Mutating a minibinder against glutamine synthetase

A phenylalanine on a target loop marked this site, with four side chains of the starting binder gathered around it. The target was the beta-grasp domain of glutamine synthetase from Panulirus argus, and the binder was a helical protein of 86 residues.

Target sequence: CQAMYIWVDGTGENLRSKTRTLNFTPKSPSELPIWNFDGSSTGQAERSNSDVYLYPVAVYRDPFRLGNNKLVLCETYKYNK

Starting binder: SAKMQFAKNLLTMASNAQTNFKEGEEAMERIIKSLKNKLSKDEVKELRDAFYAFARGNTKDTQDRLKAAMFVVGKKMGFKKFPIFQ

In silico complex, binder last:
């Protein structure tokens, strides 16, 4: 399963995504791992604590890639949240 | 946020067009309502037409048409980029 994590970046100007491969087909957001990225490149975090965490909040069937692939809408949090 | 709700409606519309048409259609109507003062009559008509075509058949052509319409409404919502559809 290709799970595309989707979020609104820290500037509010972009809808961003990145895709991870899962060994299973998730049915709900609670089954999806929390993910993170270096937020300094997307304007979402301060330089010294640059990790931004992606918390899945909704899971959708991917209507373009089809199969068992998913779109995963996420909220973002800095490490201190 | 308004942008998160827009993203939710956009994904709901696209993901459910064939498998749960009523939910997809309702999400499309929420998008139109949220942008009622920002979309022209032609832009509204095209989003509807693209959605209904995509709901009737999931082909490369109907996918591309829907993606283009989603890009238009996304720009009206204030997004500069949403590369998820390229």

That phenylalanine was Phe64. Nearby, the binder's first helix lay across the target's strand residues Ile6, Tyr60 and Leu73, while its tail followed target Glu13 through Ser17. Every structure and binding outcome here was predicted, with no affinity measurement behind it. Each round mutated the template, meaning the best binder so far.

1. K8R, in the first helix, left the modelled interface about level, and the template stayed. Arginine rested against target Leu73 as lysine had, presumably because both offer a long hydrocarbon stem.

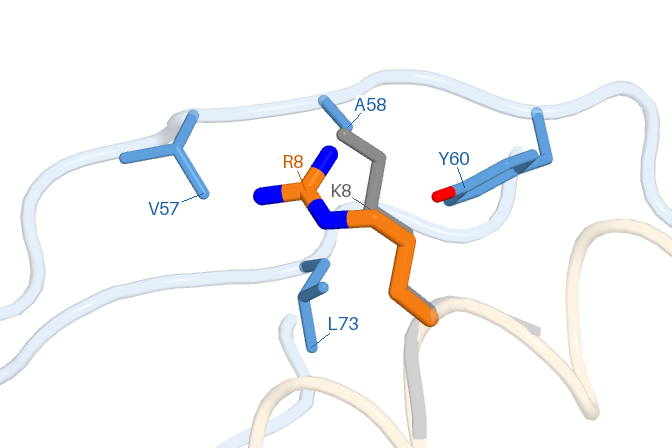
K8R near target Tyr60 and Leu73, with the old side chain gray, the new one orange and target residues blue. In every panel, a dashed line is a polar contact in that particular model; the text counts only contacts that most of the models share.

2. N58W, in a binder loop, made binding less likely, by the model. Tryptophan kept the hydrogen bond to target Pro63's backbone and the contact with target Leu66. However, binder Gln63 lost its hydrogen bond to target Phe64, so the bulky ring may have disturbed its surroundings.

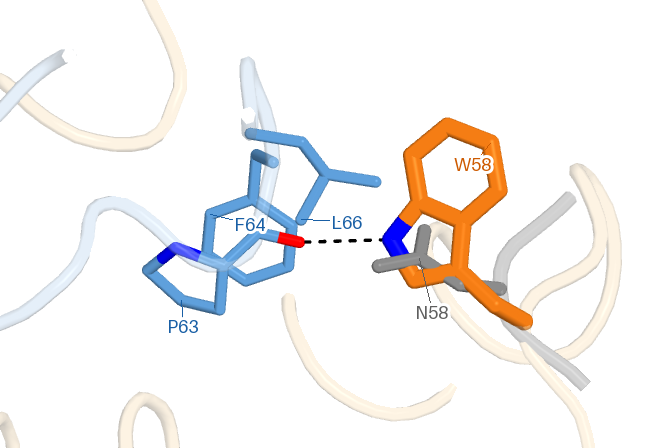
N58W beside target Pro63, Phe64 and Leu66.

3. With M4W, S15L, Q18K and F85I, the modelled interface deteriorated sharply. The original residues had touched target Leu73, Tyr60, Arg61 and Phe64. The mutant could not be placed reliably, leaving no new contacts to interpret.

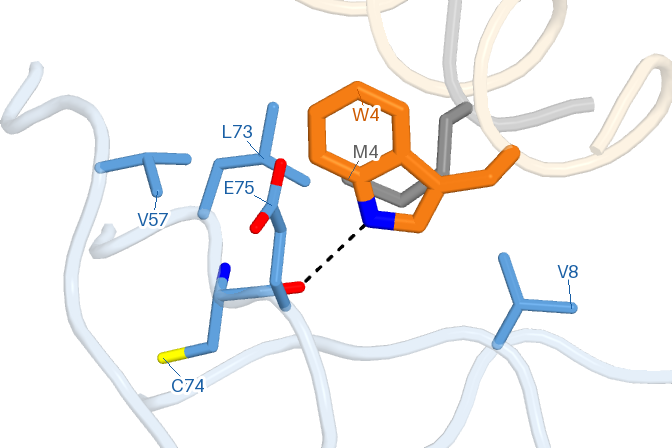
M4W near target Val8, Leu73 and Glu75.

4. S15Y, K67I, F79L and K80R gave a design far less likely to bind, by the model. The replaced residues had contacted target Tyr60, Phe64, Val8 and Glu13, among others. Again no dependable structure emerged, and no single mutation could be blamed.

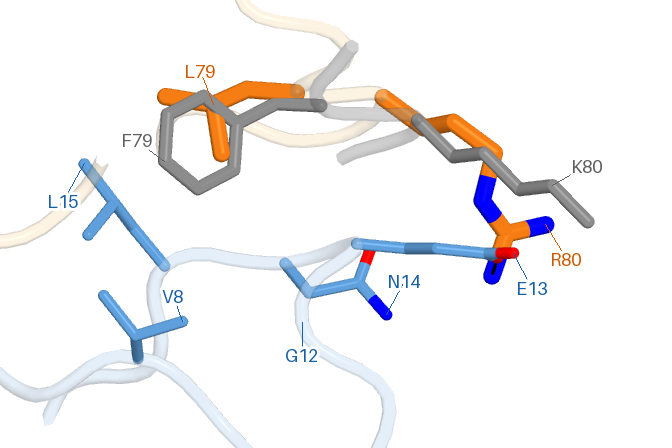
F79L and K80R near target Val8, Glu13 and Asn14.

5. After S15F, F54M and Q63I, the modelled interface deteriorated greatly. Binder Phe15 reached target Pro63, Phe64 and Leu71 but gave up serine's hydrogen bond to the target backbone at Arg61. Binder Met54 no longer touched Phe64, and binder Ile63 could not hydrogen-bond to it. Bulk at position 15 had now accompanied three large setbacks, though never alone.

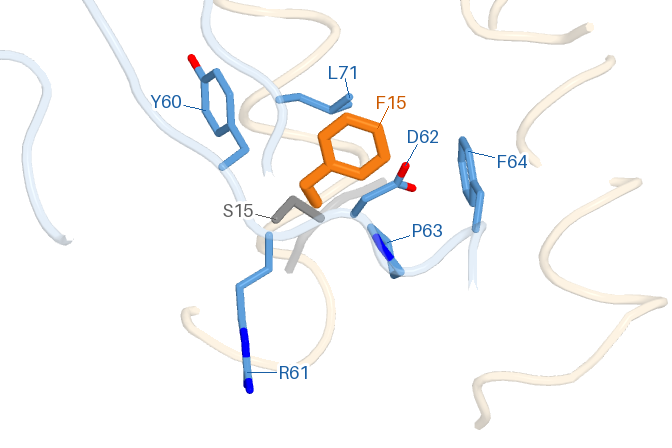
S15F among target Tyr60, Arg61, Phe64 and Leu71.

6. K8R, Q63R and P83L improved the modelled interface, and all entered the template. The arginines kept their predecessors' packing against target Leu73 and Phe64, although the hydrogen bond to Phe64 disappeared. Where proline had only grazed target Leu15, binder Leu83 paired with it backbone to backbone and also engaged target Arg16 and Ser17. Proline lacks a backbone NH, so supplying one plausibly helped, but P83L was not tested alone.

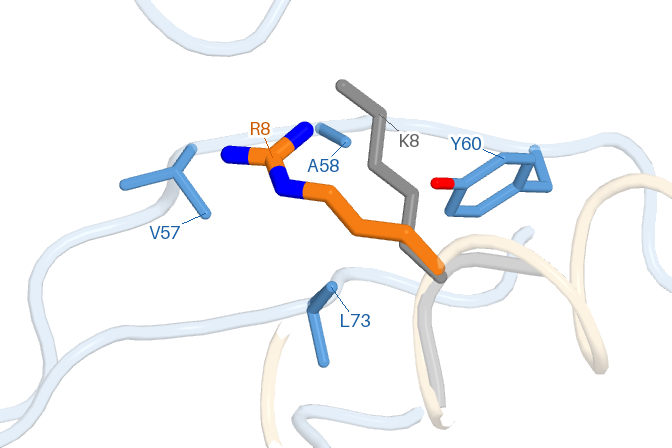
K8R near target Val57, Tyr60 and Leu73.

7. With A14L, E23K and K67I, binding was about as likely as before, by the model, and none was kept. Binder Leu14, like alanine, only brushed target Pro63 and Phe64. Binder Ile67 preserved lysine's contact with Phe64, and position 23 stayed off the interface.

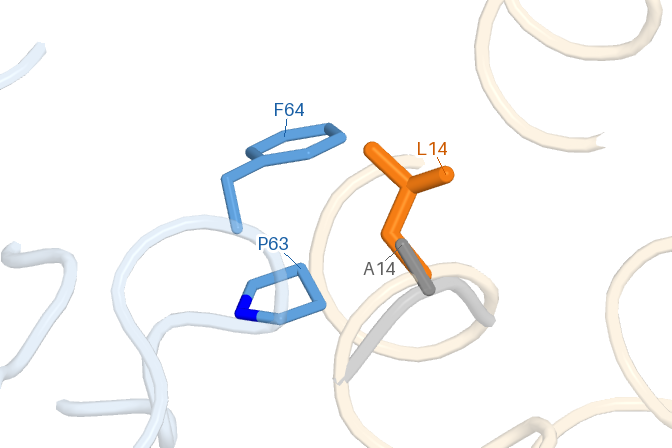
A14L beside target Pro63 and Phe64.

8. A7V, T12E, A14L and K75L improved the modelled interface slightly and were carried forward. Glancing contacts along the first helix became closer ones: valine with target Leu15 and Leu73, glutamate with target Tyr60, and leucine with target Phe64. Binder position 75 made no lasting contact. Fuller packing may explain the gain, though A14L had also appeared in the previous, neutral round.

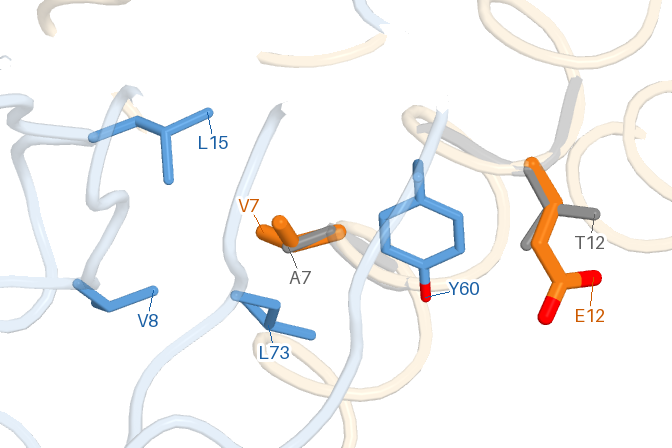
A7V and T12E near target Leu15, Tyr60 and Leu73.

9. K80H, in the tail, made the design less likely to bind, by the model. Histidine kept the backbone pairing with target Glu13 but replaced lysine's salt bridge with a hydrogen bond. Because histidine is mostly uncharged, this lone mutation suggested that positive charge mattered here.

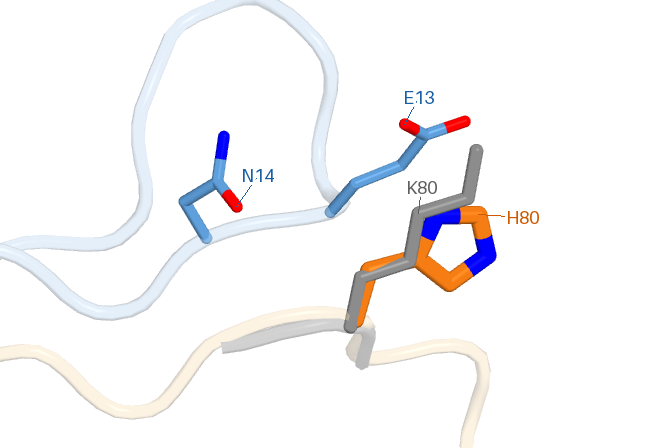
K80H beside target Glu13 and Asn14.

10. Under K3S, K67I and L83W, the modelled interface held roughly steady, and the template stood. Serine lost lysine's hydrogen bond to target Gly12, isoleucine stayed on target Phe64, and tryptophan let go of target Leu15 and Arg16. New contacts from binder Phe54 and Arg63 to Phe64 may have compensated.

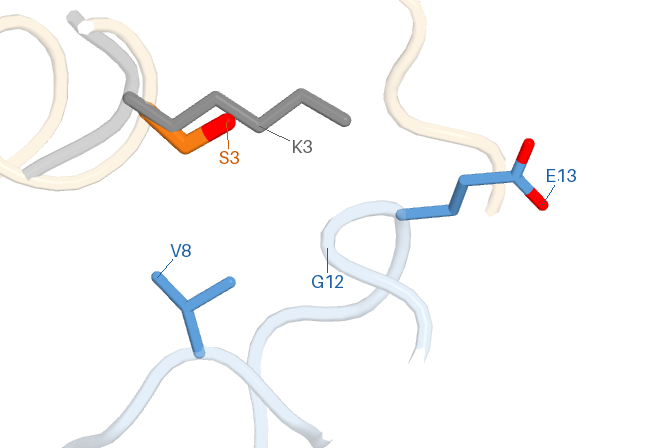
K3S near target Val8, Gly12 and Glu13.

11. M4V, L14I and F82V caused the modelled interface to deteriorate. Isoleucine added contacts with target Pro63 and Leu71, but binder Val4 left target Leu73 and binder Val82 scarcely reached target Leu15. The tail also lost its salt bridge and some backbone pairing. The valines were perhaps too short.

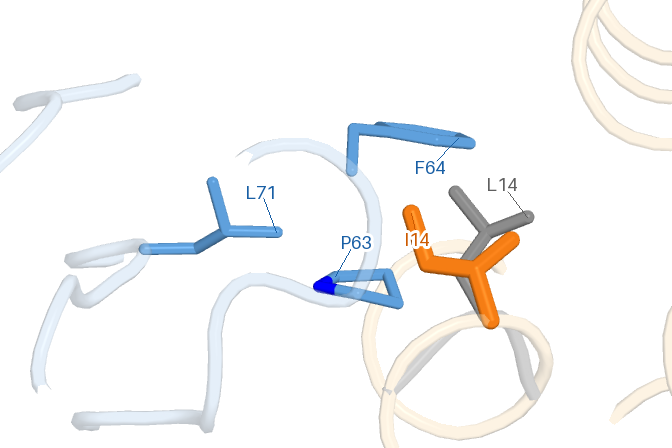
L14I among target Pro63, Phe64 and Leu71.

12. M4L, R63F, K67L and I84Y made binding much less likely, by the model. Binder Leu4 and Phe63 still met target Leu73 and Phe64 respectively, while binder Leu67 lost contact. Tyrosine moved off target Ile6 toward target Asn14 and Arg16, and binder Leu83 lost its backbone pairing, suggesting a displaced tail.

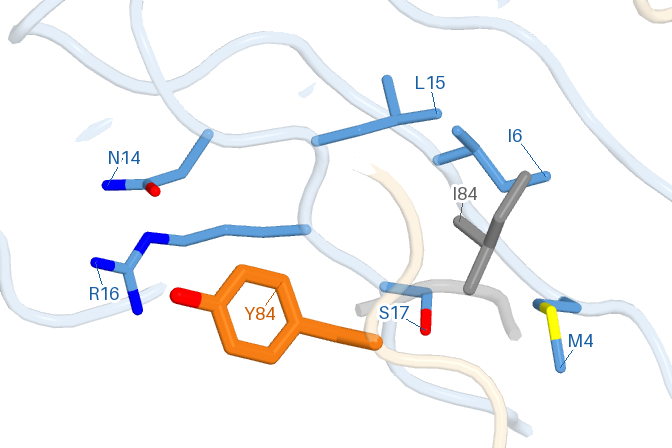
I84Y near target Ile6, Asn14, Leu15 and Arg16.

13. E23K, in the second helix, made binding slightly more likely, by the model, and joined the template. Neither residue touched the target consistently, so the contacts did not explain the gain.

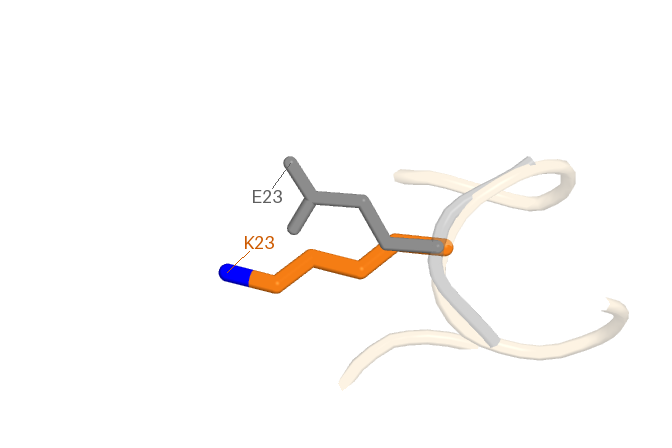
E23K, with no target residue close enough to draw.

14. Following E12T, L14V, N37D and L83D, the modelled interface deteriorated. Binder position 12 only skimmed target Tyr60 either way, position 37 stayed clear, and valine kept touching target Phe64. Aspartate at binder position 83 lost leucine's backbone pairing with target Leu15 and its contact with target Arg16. That may have contributed, although round 10 had tolerated similar losses.

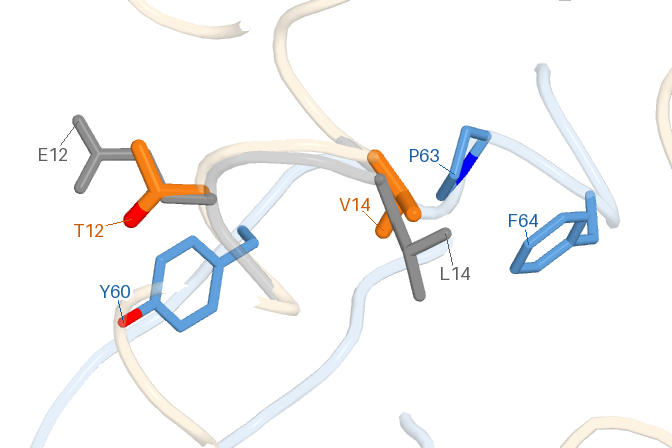
L14V and E12T near target Tyr60, Pro63 and Phe64.

15. L14A, F21P, D61A and K67I left the design less likely to bind, by the model. Binder positions 14 and 67 still touched target Phe64, and the other two remained outside the interface. Proline may have unsettled the second helix, an effect these contacts could not establish.

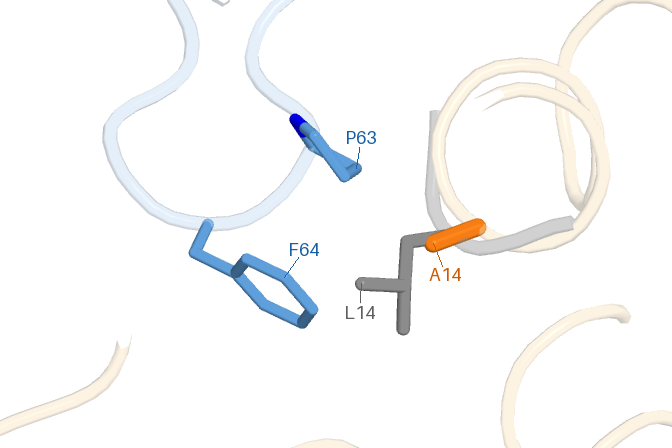
L14A beside target Pro63 and Phe64.

16. With V7A, E12T, D42S and I84V, the modelled interface deteriorated severely. Alanine largely withdrew from target Leu15 and Leu73, while binder positions 12 and 42 had little or no contact to lose. Binder Val84 retained target Ile6 and Leu15 and added target Arg16 and Ser17, so the contacts explained the decline only partly.

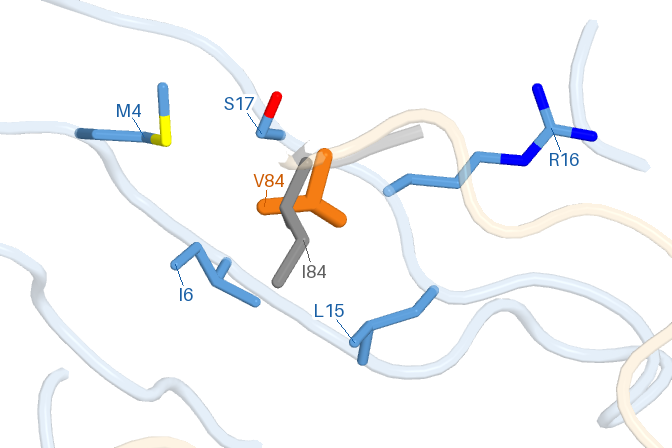
I84V near target Ile6, Leu15, Arg16 and Ser17.

17. I84L made binding far less likely, by the model. Leucine kept the contact with target Ile6 but lost target Leu15, and neighbouring binder Leu83 lost its backbone pairing with that residue. Since leucine and isoleucine are isomers, shape appeared to matter beyond hydrophobicity.

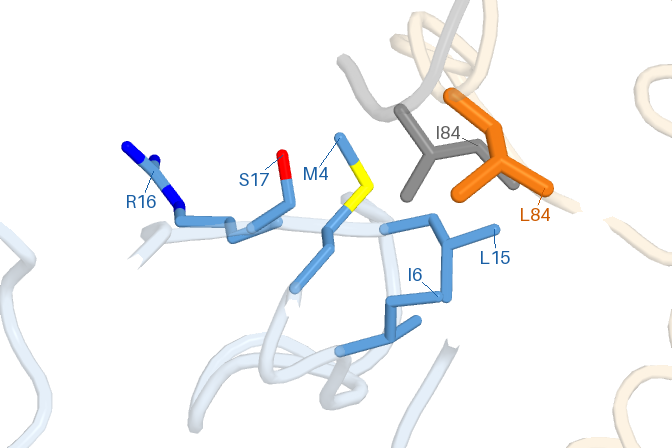
I84L near target Ile6 and Leu15.

The best design was the template from round 13, carrying A7V, K8R, T12E, A14L, E23K, Q63R, K75L and P83L. By the model, it was far more likely to bind than the starting binder, and its interface was predicted with confidence.

Final binder: SAKMQFVRNLLEMLSNAQTNFKKGEEAMERIIKSLKNKLSKDEVKELRDAFYAFARGNTKDTRDRLKAAMFVVGLKMGFKKFLIFQ

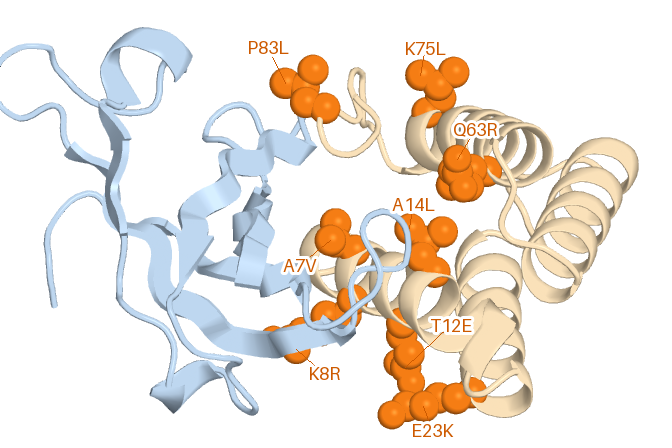
The final complex, with the target pale blue, the binder pale orange and side chains that differ from the start as orange spheres.

Along the binder's first helix, the predictions favored hydrophobic packing from Met4, Val7 and Leu11 around target Leu73, plus a small hydrogen-bonding Ser15 beside target Tyr60 and Arg61. They favored surrounding target Phe64 with nonpolar surface, here from binder Leu14 and Phe85 and the long side chains of Arg63 and Lys67. In the binder's tail, they favored a positive Lys80 against target Glu13, backbone pairing from positions 81 and 83 to target Leu15, and especially Ile84 against target Ile6 and Leu15.

The clearest binder residues to avoid, by the model, were leucine at 84, histidine at 80 and tryptophan at 58, each tested alone. Bulk at 15, valine at 4 and 82, proline at 21, and tyrosine or valine at 84 also looked unfavorable, but were only ever tried alongside other mutations.